Q: The target is a transglycosylase SLT domain-containing protein from Streptosporangiales, possibly a single domain of it.

Target sequence: MGTVLPAEAATPQTVAKVATVQKAAKKKVKKKTRKQRNIAIAKKMVAKRGWSKRQQKCLVLLWTKESNWNHKSYNRSSGAGGIPQALPASKMRTAGKDWRTNPKTQIKWGLRYIKGRYGTPCGGWNHWRSSGWY

Starting nanobody, numbered sequentially like the target: QVKLEESGGGLVQAGGSLRLSCAASGSTRGLYMMGWFRQAPGKEREFVADIFVVNSKAYYADSVKGRFTIYRDNYKNTVYLQMNSLKPEDTAVYYCNAEDRRIRRVYWGQGTQVTVSS

Predicted complex (target, then binder):
């Protein structure tokens, strides 16, 4: 008589089942694609440099066109590589020895290039829109 | 269509200096960066320095900062690498490169040997 009520109302199996469902939902909600993670890194770095959300949007558009934010991208005919499509790709080593595998290192290099040549991400994007390259 | 010709390599004692030159010829109007890479035996080719053609802004690998200087002649398509305080670790073949990002092309020279004896 007591076995049916306590076991069905608050059994460890019932609690574990609810926790398992909540854990699965949590993982599904928090799962970001690699592209989304790379963009999030860049948005933080753009903000840290005092650039506006408009500049963040320009950067997202620019590097979507260049690499689709794939830090493993490599163009074998030109030698361009990584999120910013550095040319040649090994220039990104100046931002870190892990430049082949670390999207943050690639983004750091790319922002330095953009500042040096165009001043701002929107400067680079506007040039890309008119000319097809940056 | 761009040809790069390096010169100025050679043998030098540690602590010495060399100046490399790289002259670009051909269809050079689209070049926007020129620079230097190097390759030591058994190692990957690594970046040394480059310079924006438009404004002469230069970037350096950490291993050469303060010892090497890249600069351009105002009216020539020639870039120079002044290498001071040379170390045996600087021994490599040095390659000039030039970039035309408009057409996504990198041009390379044949290389010039720099040997720093201890």
């Amino acid at each position: 008589m007591g076995t049916v009520l306590p076991a069905e109302a608050a059994t460890p199996q019932t609690v574990a089942k609810v926790a398992t469902v909540q854990k699965a939902a949590k993982k599904k909600v928090k799962k970001k694609t690699r592209k989304q993670r790379n963009i999030a890194i860049a948005k933080k770095m753009v903000a840290k440099r005092g650039w506006s959300k408009r500049q963040q949007k320009c950067l997202v558009l620019l590097w979507t066109k260049e690499s689709n934010w794939n830090h493993k991208s490599y163009n074998r005919s030109s030698g361009a590589g990584g999120i910013p499509q550095a040319l040649p790709a090994s220039k990104m080593r100046t931002a870190g020895k892990d430049w082949r595998t670390n999207p943050k290192t690639q983004i750091k290099w790319g922002l330095r290039y953009i500042k040096g040549r165009y001043g701002t991400p929107c400067g680079g994007w506007n040039h890309w829109r008119s000319s097809g390259w940056y | 269509q761009v040809k790069l010709e390096e010169s100025g390599g050679g043998l030098v004692q540690a602590g010495g200096s060399l100046r490399l030159s790289c002259a670009a010829s051909g269809s050079t109007r689209g070049l926007y960066m020129m620079g230097w890479f190097r390759q030591a035996p058994g190692k990957e080719r690594e970046f040394v320095a480059d310079i924006f053609v438009v404004n002469s802004k230069a970037y350096y690998a950490d291993s050469v900062k303060g010892r090497f200087t890249i600069y351009r002649d105002n009216y020539k398509n020639t870039v120079y690498l002044q290498m001071n305080s040379l170390k045996p670790e600087d021994t490599a073949v040095y390659y000039c490169n030039a970039e035309d990002r408009r057409i996504r092309r990198v041009y390379w020279g044949q290389g010039t040997q720099v040997t720093v004896s201890s």

A: Every structure and binding outcome here comes from computation rather than measurement.

Q: In the nanobody's CDR3, R102 rests against target W133 and V106 against target L87. Do R102->W and V106->E leave binding intact?

A: No, predicted binding is badly impaired. No reliable complex emerges, so neither replacement can be singled out.

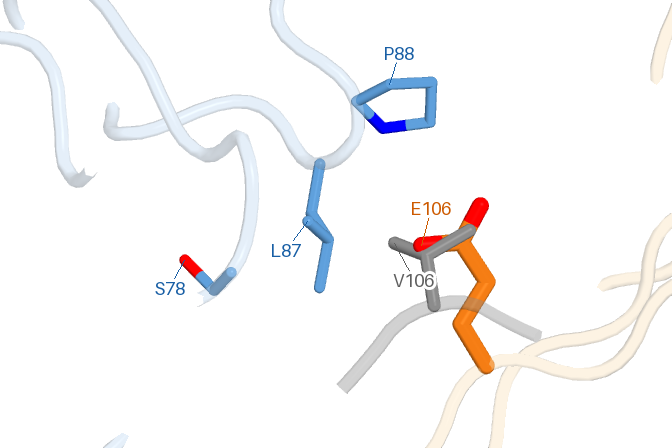
V106->E near target S78, L87 and P88, with the old side chain gray, the new one orange and target residues blue. These views use one predicted model apiece and draw its polar contacts as dashes; the description keeps to bonds found in a majority of the models.

Q: Would V106->F alone, at that contact with target L87, be preferred over the reference?

A: No, the starting design is predicted to bind far better. The mutant's placement is uncertain; perhaps a rigid ring is too bulky here.

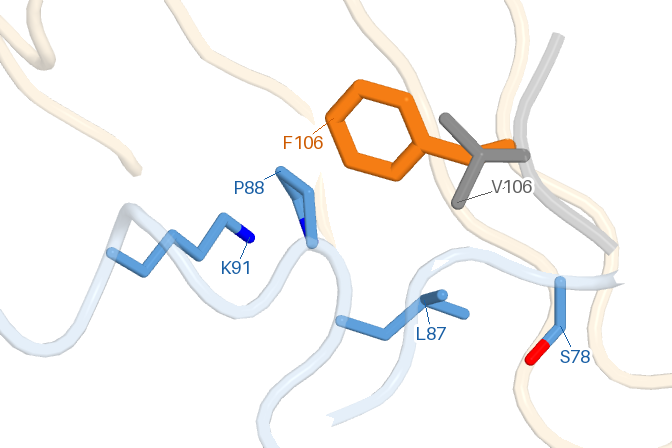
V106->F beside target S78, L87, P88 and K91.

Q: How does R102->L, next to target W133, alter recognition?

A: Predicted recognition worsens, and the docking is unreliable. A hydrophobic side chain is apparently not enough to suit this tryptophan's surroundings.

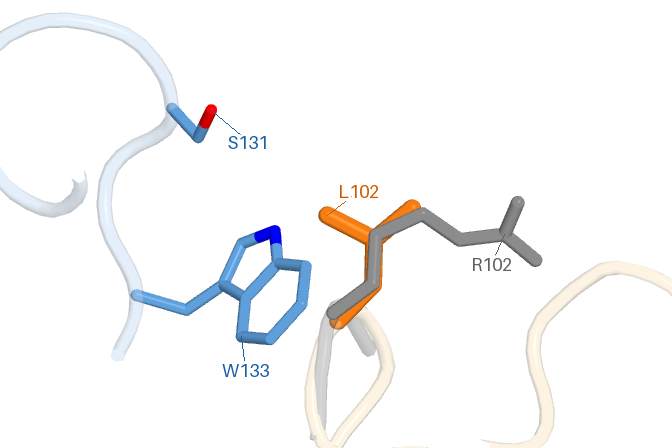
R102->L near target S131 and W133.

Q: Do R102->S and V106->Q, at the same contacts with target W133 and L87, leave affinity intact?

A: Predicted affinity actually increases, and this mutant becomes the reference. S102 still meets W133, while Q106 lies against target L87 and P88 and hydrogen-bonds to the backbone of target S78. Binder R101 loses its contact with L87. Glutamine's reach and amide tip may explain the gain, though serine could contribute.

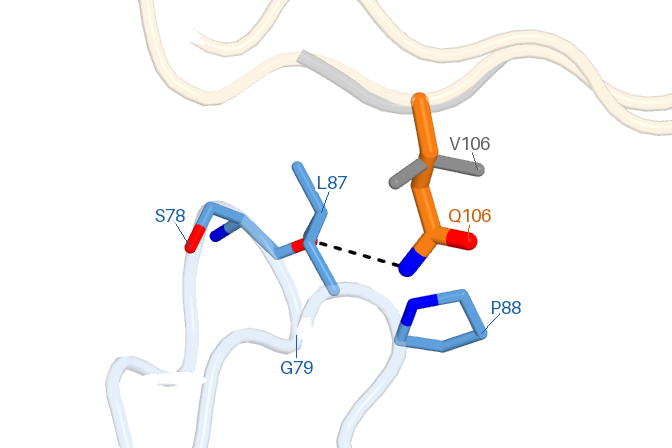
V106->Q among target S78, G79, L87 and P88.

Q: In CDR3, E99 touches target L87 and forms a salt bridge with target K91, while R105 only grazes L87. Would E99->Q with R105->N improve our hit?

A: No, a large predicted setback, with no dependable binding mode. Removing the charge that pairs with K91 is a plausible cause, but it is not tested separately.

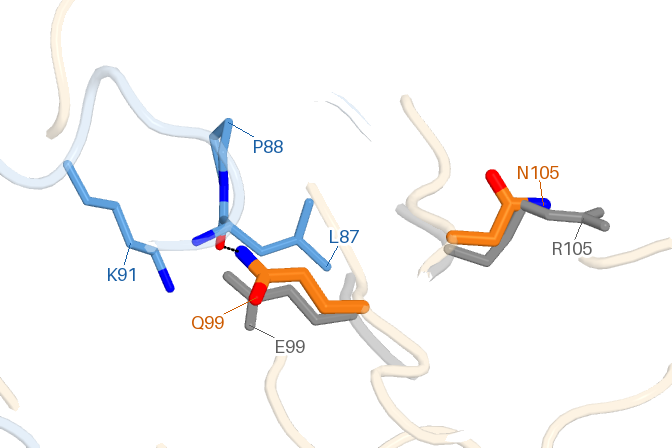
E99->Q and R105->N near target L87, P88 and K91.

Q: Quick one: S102 sits against target W133. Does S102->N make the nanobody bind better?

A: No, it is predicted to bind worse. Asparagine keeps the contact and adds a hydrogen bond to W133, so the contacts do not explain the loss.

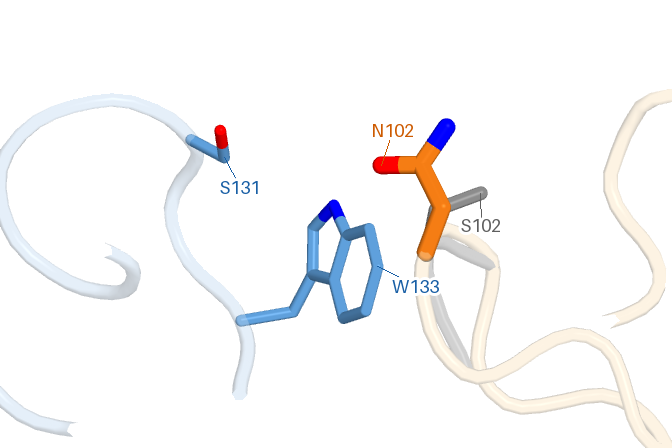
S102->N beside target S131 and W133.

Q: M33 in CDR1 brushes target K91 and Y113, and F52 in CDR2 covers target Y113, G116 and R117. Do M33->A and F52->D leave binding intact?

A: Yes, predicted binding improves, and both enter the reference. A33 just reaches K91, and D52 trades the ring's broad packing for a salt bridge with R117. Binder Y59 loses a hydrogen bond to the backbone of target R112. The charge pair, the smaller residue at 33 or both could be responsible.

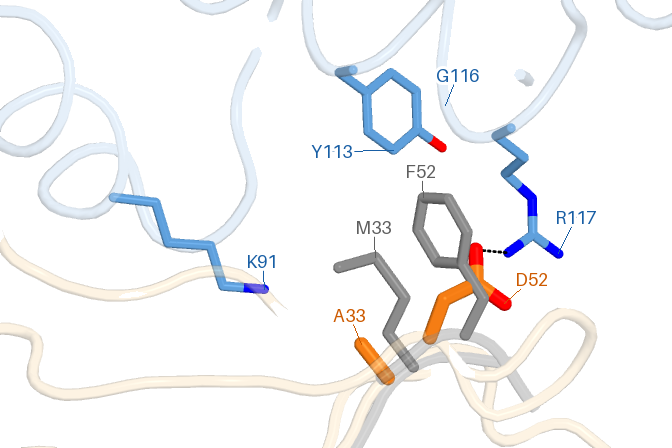
F52->D and M33->A near target K91, Y113, G116 and R117.

Q: S102 contacts target W133, and its CDR3 neighbour R104 bonds to target E66 and the backbone of target G132. Would S102->F with R104->T be preferred?

A: No, the reference is expected to bind far better. The mutant finds no convincing fit. Threonine cannot replace the salt bridge to E66, and phenylalanine may crowd W133.

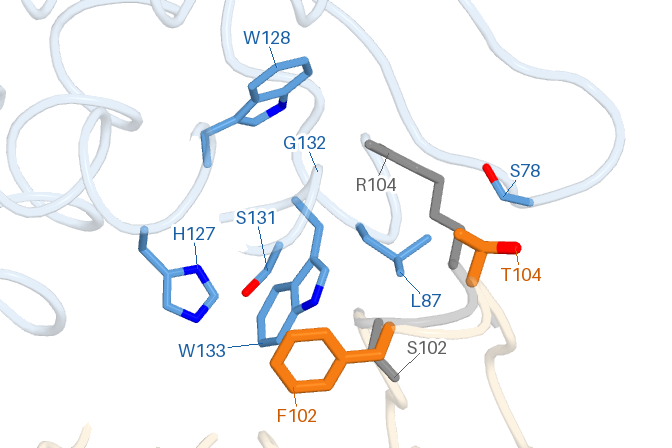
R104->T and S102->F overlaid on the earlier pose, near target W128, S131, G132 and W133.

Q: Y32 in CDR1 leans on target R117 and W133. R101 in CDR3 nestles among target Y113, W133 and Y134, hydrogen-bonding to Y113 and the backbones of target Q85 and Y134. How do Y32->L and R101->E alter recognition?

A: Predicted recognition worsens sharply, leaving no trustworthy pose. Charge reversal at 101 is the likelier cause, since glutamate cannot donate arginine's hydrogen bonds, though leucine may matter too.

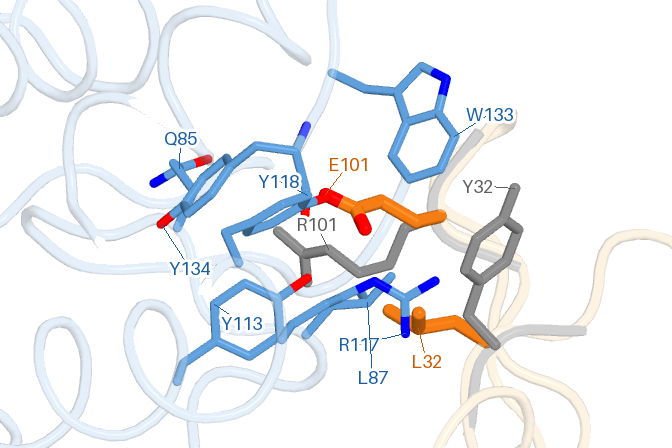
R101->E and Y32->L overlaid on the earlier pose, near target Q85, Y113, R117, W133 and Y134.

Q: With R101 in that aromatic cluster and S102 against target W133, do R101->W and S102->Y leave affinity intact?

A: No, predicted affinity drops steeply, and the complex is poorly defined. Two large rings may overfill the site while giving up arginine's bonding network.

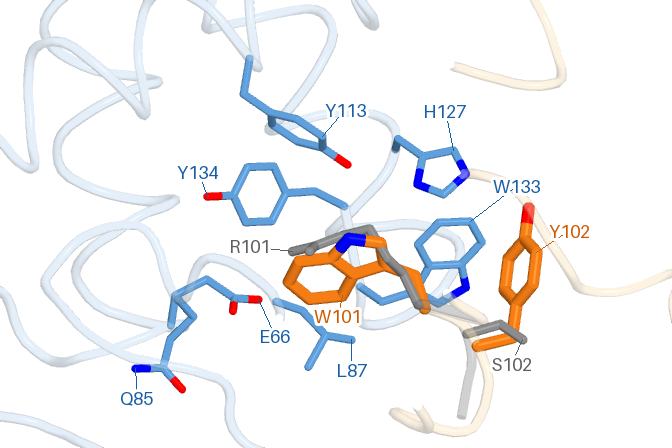
R101->W and S102->Y overlaid on the earlier pose, near target Q85, Y113, W133 and Y134.

Q: E99 pairs with target K91 and touches target L87; Q106 contacts target S78, L87 and P88. Would E99->W with Q106->I improve our hit?

A: No, the prediction is a major setback, without a credible docking. Neither new side chain can supply the salt bridge to K91 or the hydrogen bond to S78, and either loss could matter.

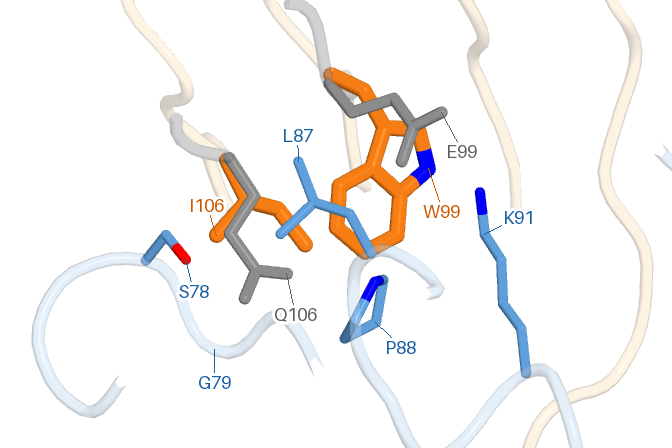
Q106->I and E99->W overlaid on the earlier pose, near target S78, L87, P88 and K91.

Q: Y32 lies against target R117 and W133. Does Y32->N make the nanobody bind better?

A: Yes, predicted binding goes up, so N32 joins the reference. It only skims R117, which leaves the gain unexplained by its contacts.

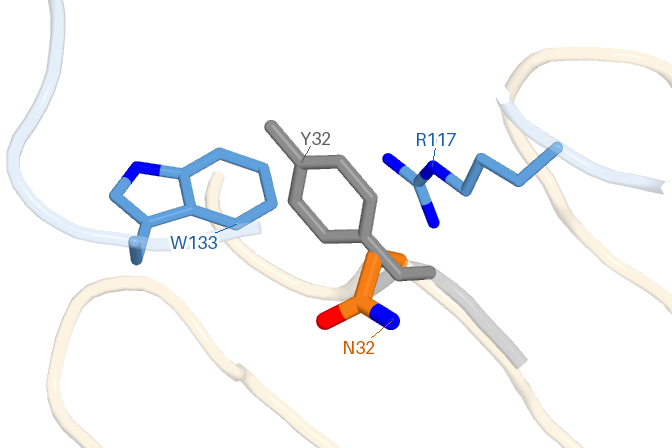
Y32->N beside target R117 and W133.

Q: N97 in CDR3 grazes target P88. R101 bonds to target Q85 and Y113 and rests on target W133 and Y134. Do N97->T and R101->Y leave binding intact?

A: No, modelled binding suffers greatly. T97 makes no lasting contact, and Y101 packs against target L87, Y113 and W133 without arginine's hydrogen bonds. Binder Q106 also loses its hold on target S78 and L87. Packing seems a poor substitute for that polar network, although T97 may share the blame.

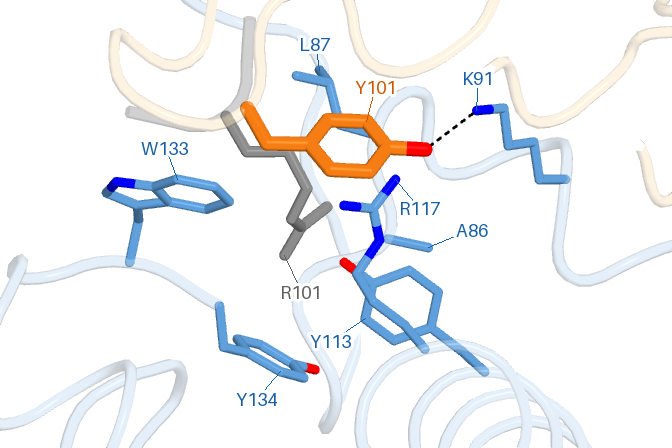
R101->Y among target L87, Y113, W133 and Y134.

Q: N55 in CDR2 hydrogen-bonds to the backbone of target G116, and R101 holds those same contacts. Would N55->D with R101->L be preferred?

A: No, the reference is predicted to bind much better. The mutant's position is unresolved. Both replacements remove hydrogen-bond donors, which may be why.

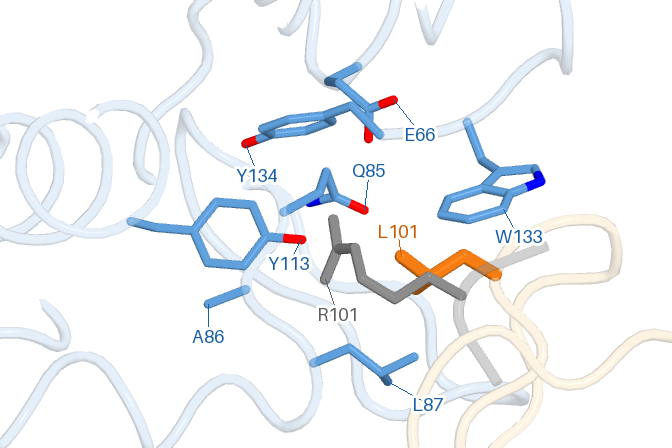
R101->L near target E66, Q85, Y113, W133 and Y134.

Q: E99 meets target L87 and K91, and S102 meets target W133. How do E99->F and S102->M alter recognition?

A: Predicted recognition becomes far worse, with no well-supported complex. Losing the acid opposite K91 is again suspect, though methionine may also fit poorly.

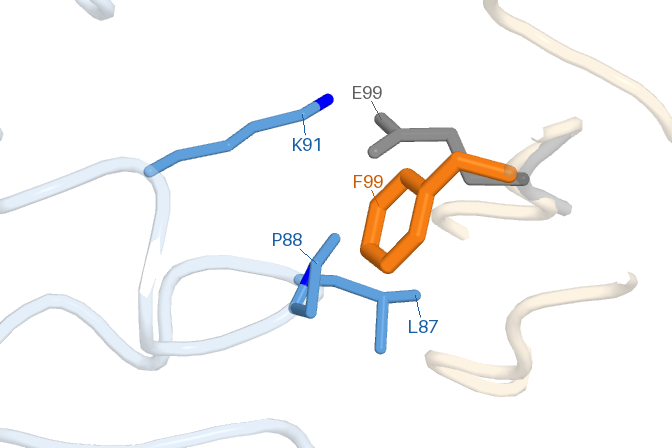
E99->F overlaid on the earlier pose, near target L87, P88 and K91.

Q: R29 in CDR1 has no persistent target contact, while D52 packs against target R117 and forms a salt bridge with it. Do R29->G and D52->F leave affinity intact?

A: Predicted affinity actually rises substantially, and both are kept. G29 also stays clear of the target, while the restored F52 spans target Y113, G116 and R117. Binder N32 gains hydrogen bonds to Y113 and R117, and binder Y59 now packs against target R112. The ring may suit this helical surface better than a charge does, in which case the earlier gain with D52 could have come from M33->A. Glycine may also help by loosening CDR1; the effects are not separated.

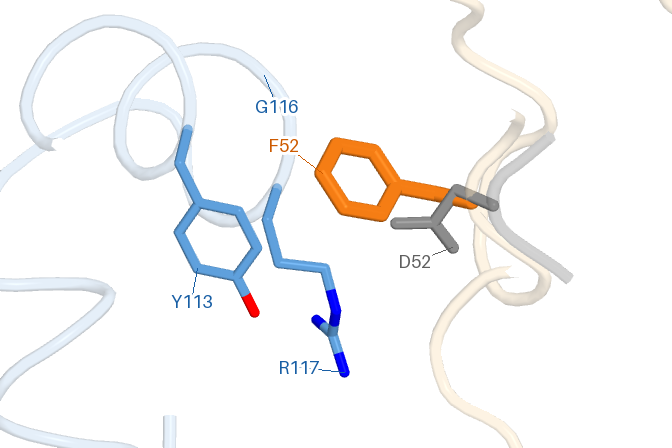
D52->F against target Y113, G116 and R117.

Q: Which design is best overall?

A: That last mutant, which has a confidently modelled interface and is predicted to bind far better than the start. It carries R29->G, Y32->N, M33->A, R102->S and V106->Q, with F52 back in place.

Final sequence: QVKLEESGGGLVQAGGSLRLSCAASGSTGGLNAMGWFRQAPGKEREFVADIFVVNSKAYYADSVKGRFTIYRDNYKNTVYLQMNSLKPEDTAVYYCNAEDRSIRRQYWGQGTQVTVSS

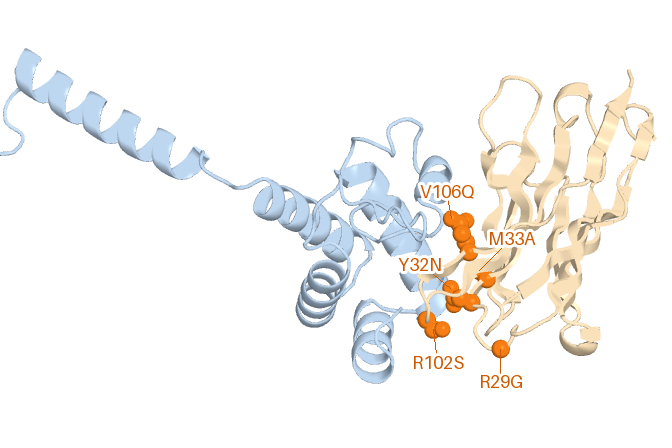
The final complex, with the target pale blue, the binder pale orange and side chains differing from the start as orange spheres.

Q: What does this target want from a binder?

A: The predictions favor a polar, charged CDR3. Binder R101 reaches target E66, the Q85 backbone, W133 and Y134. Binder R104 also pairs with E66, and binder E99 with target K91. Every mutant replacing one of these three fares far worse, though always alongside a second replacement. Small serine at 102 suits target W133, and glutamine at 106 combines packing on target L87 and P88 with a backbone bond to target S78.

Around target R112, Y113, G116 and R117, the models favor the binder's aromatic F52 and Y59 with hydrogen-bonding N32 and N55. The framework, never varied here, supplies F37 and F47 against target P88, K91 and T94, D50 opposite target K91, and E44 opposite target R100.

The predictions argue against removing CDR3's interface charges, putting bulky hydrophobic side chains at 102 or 106, and assuming that an extra hydrogen bond always helps.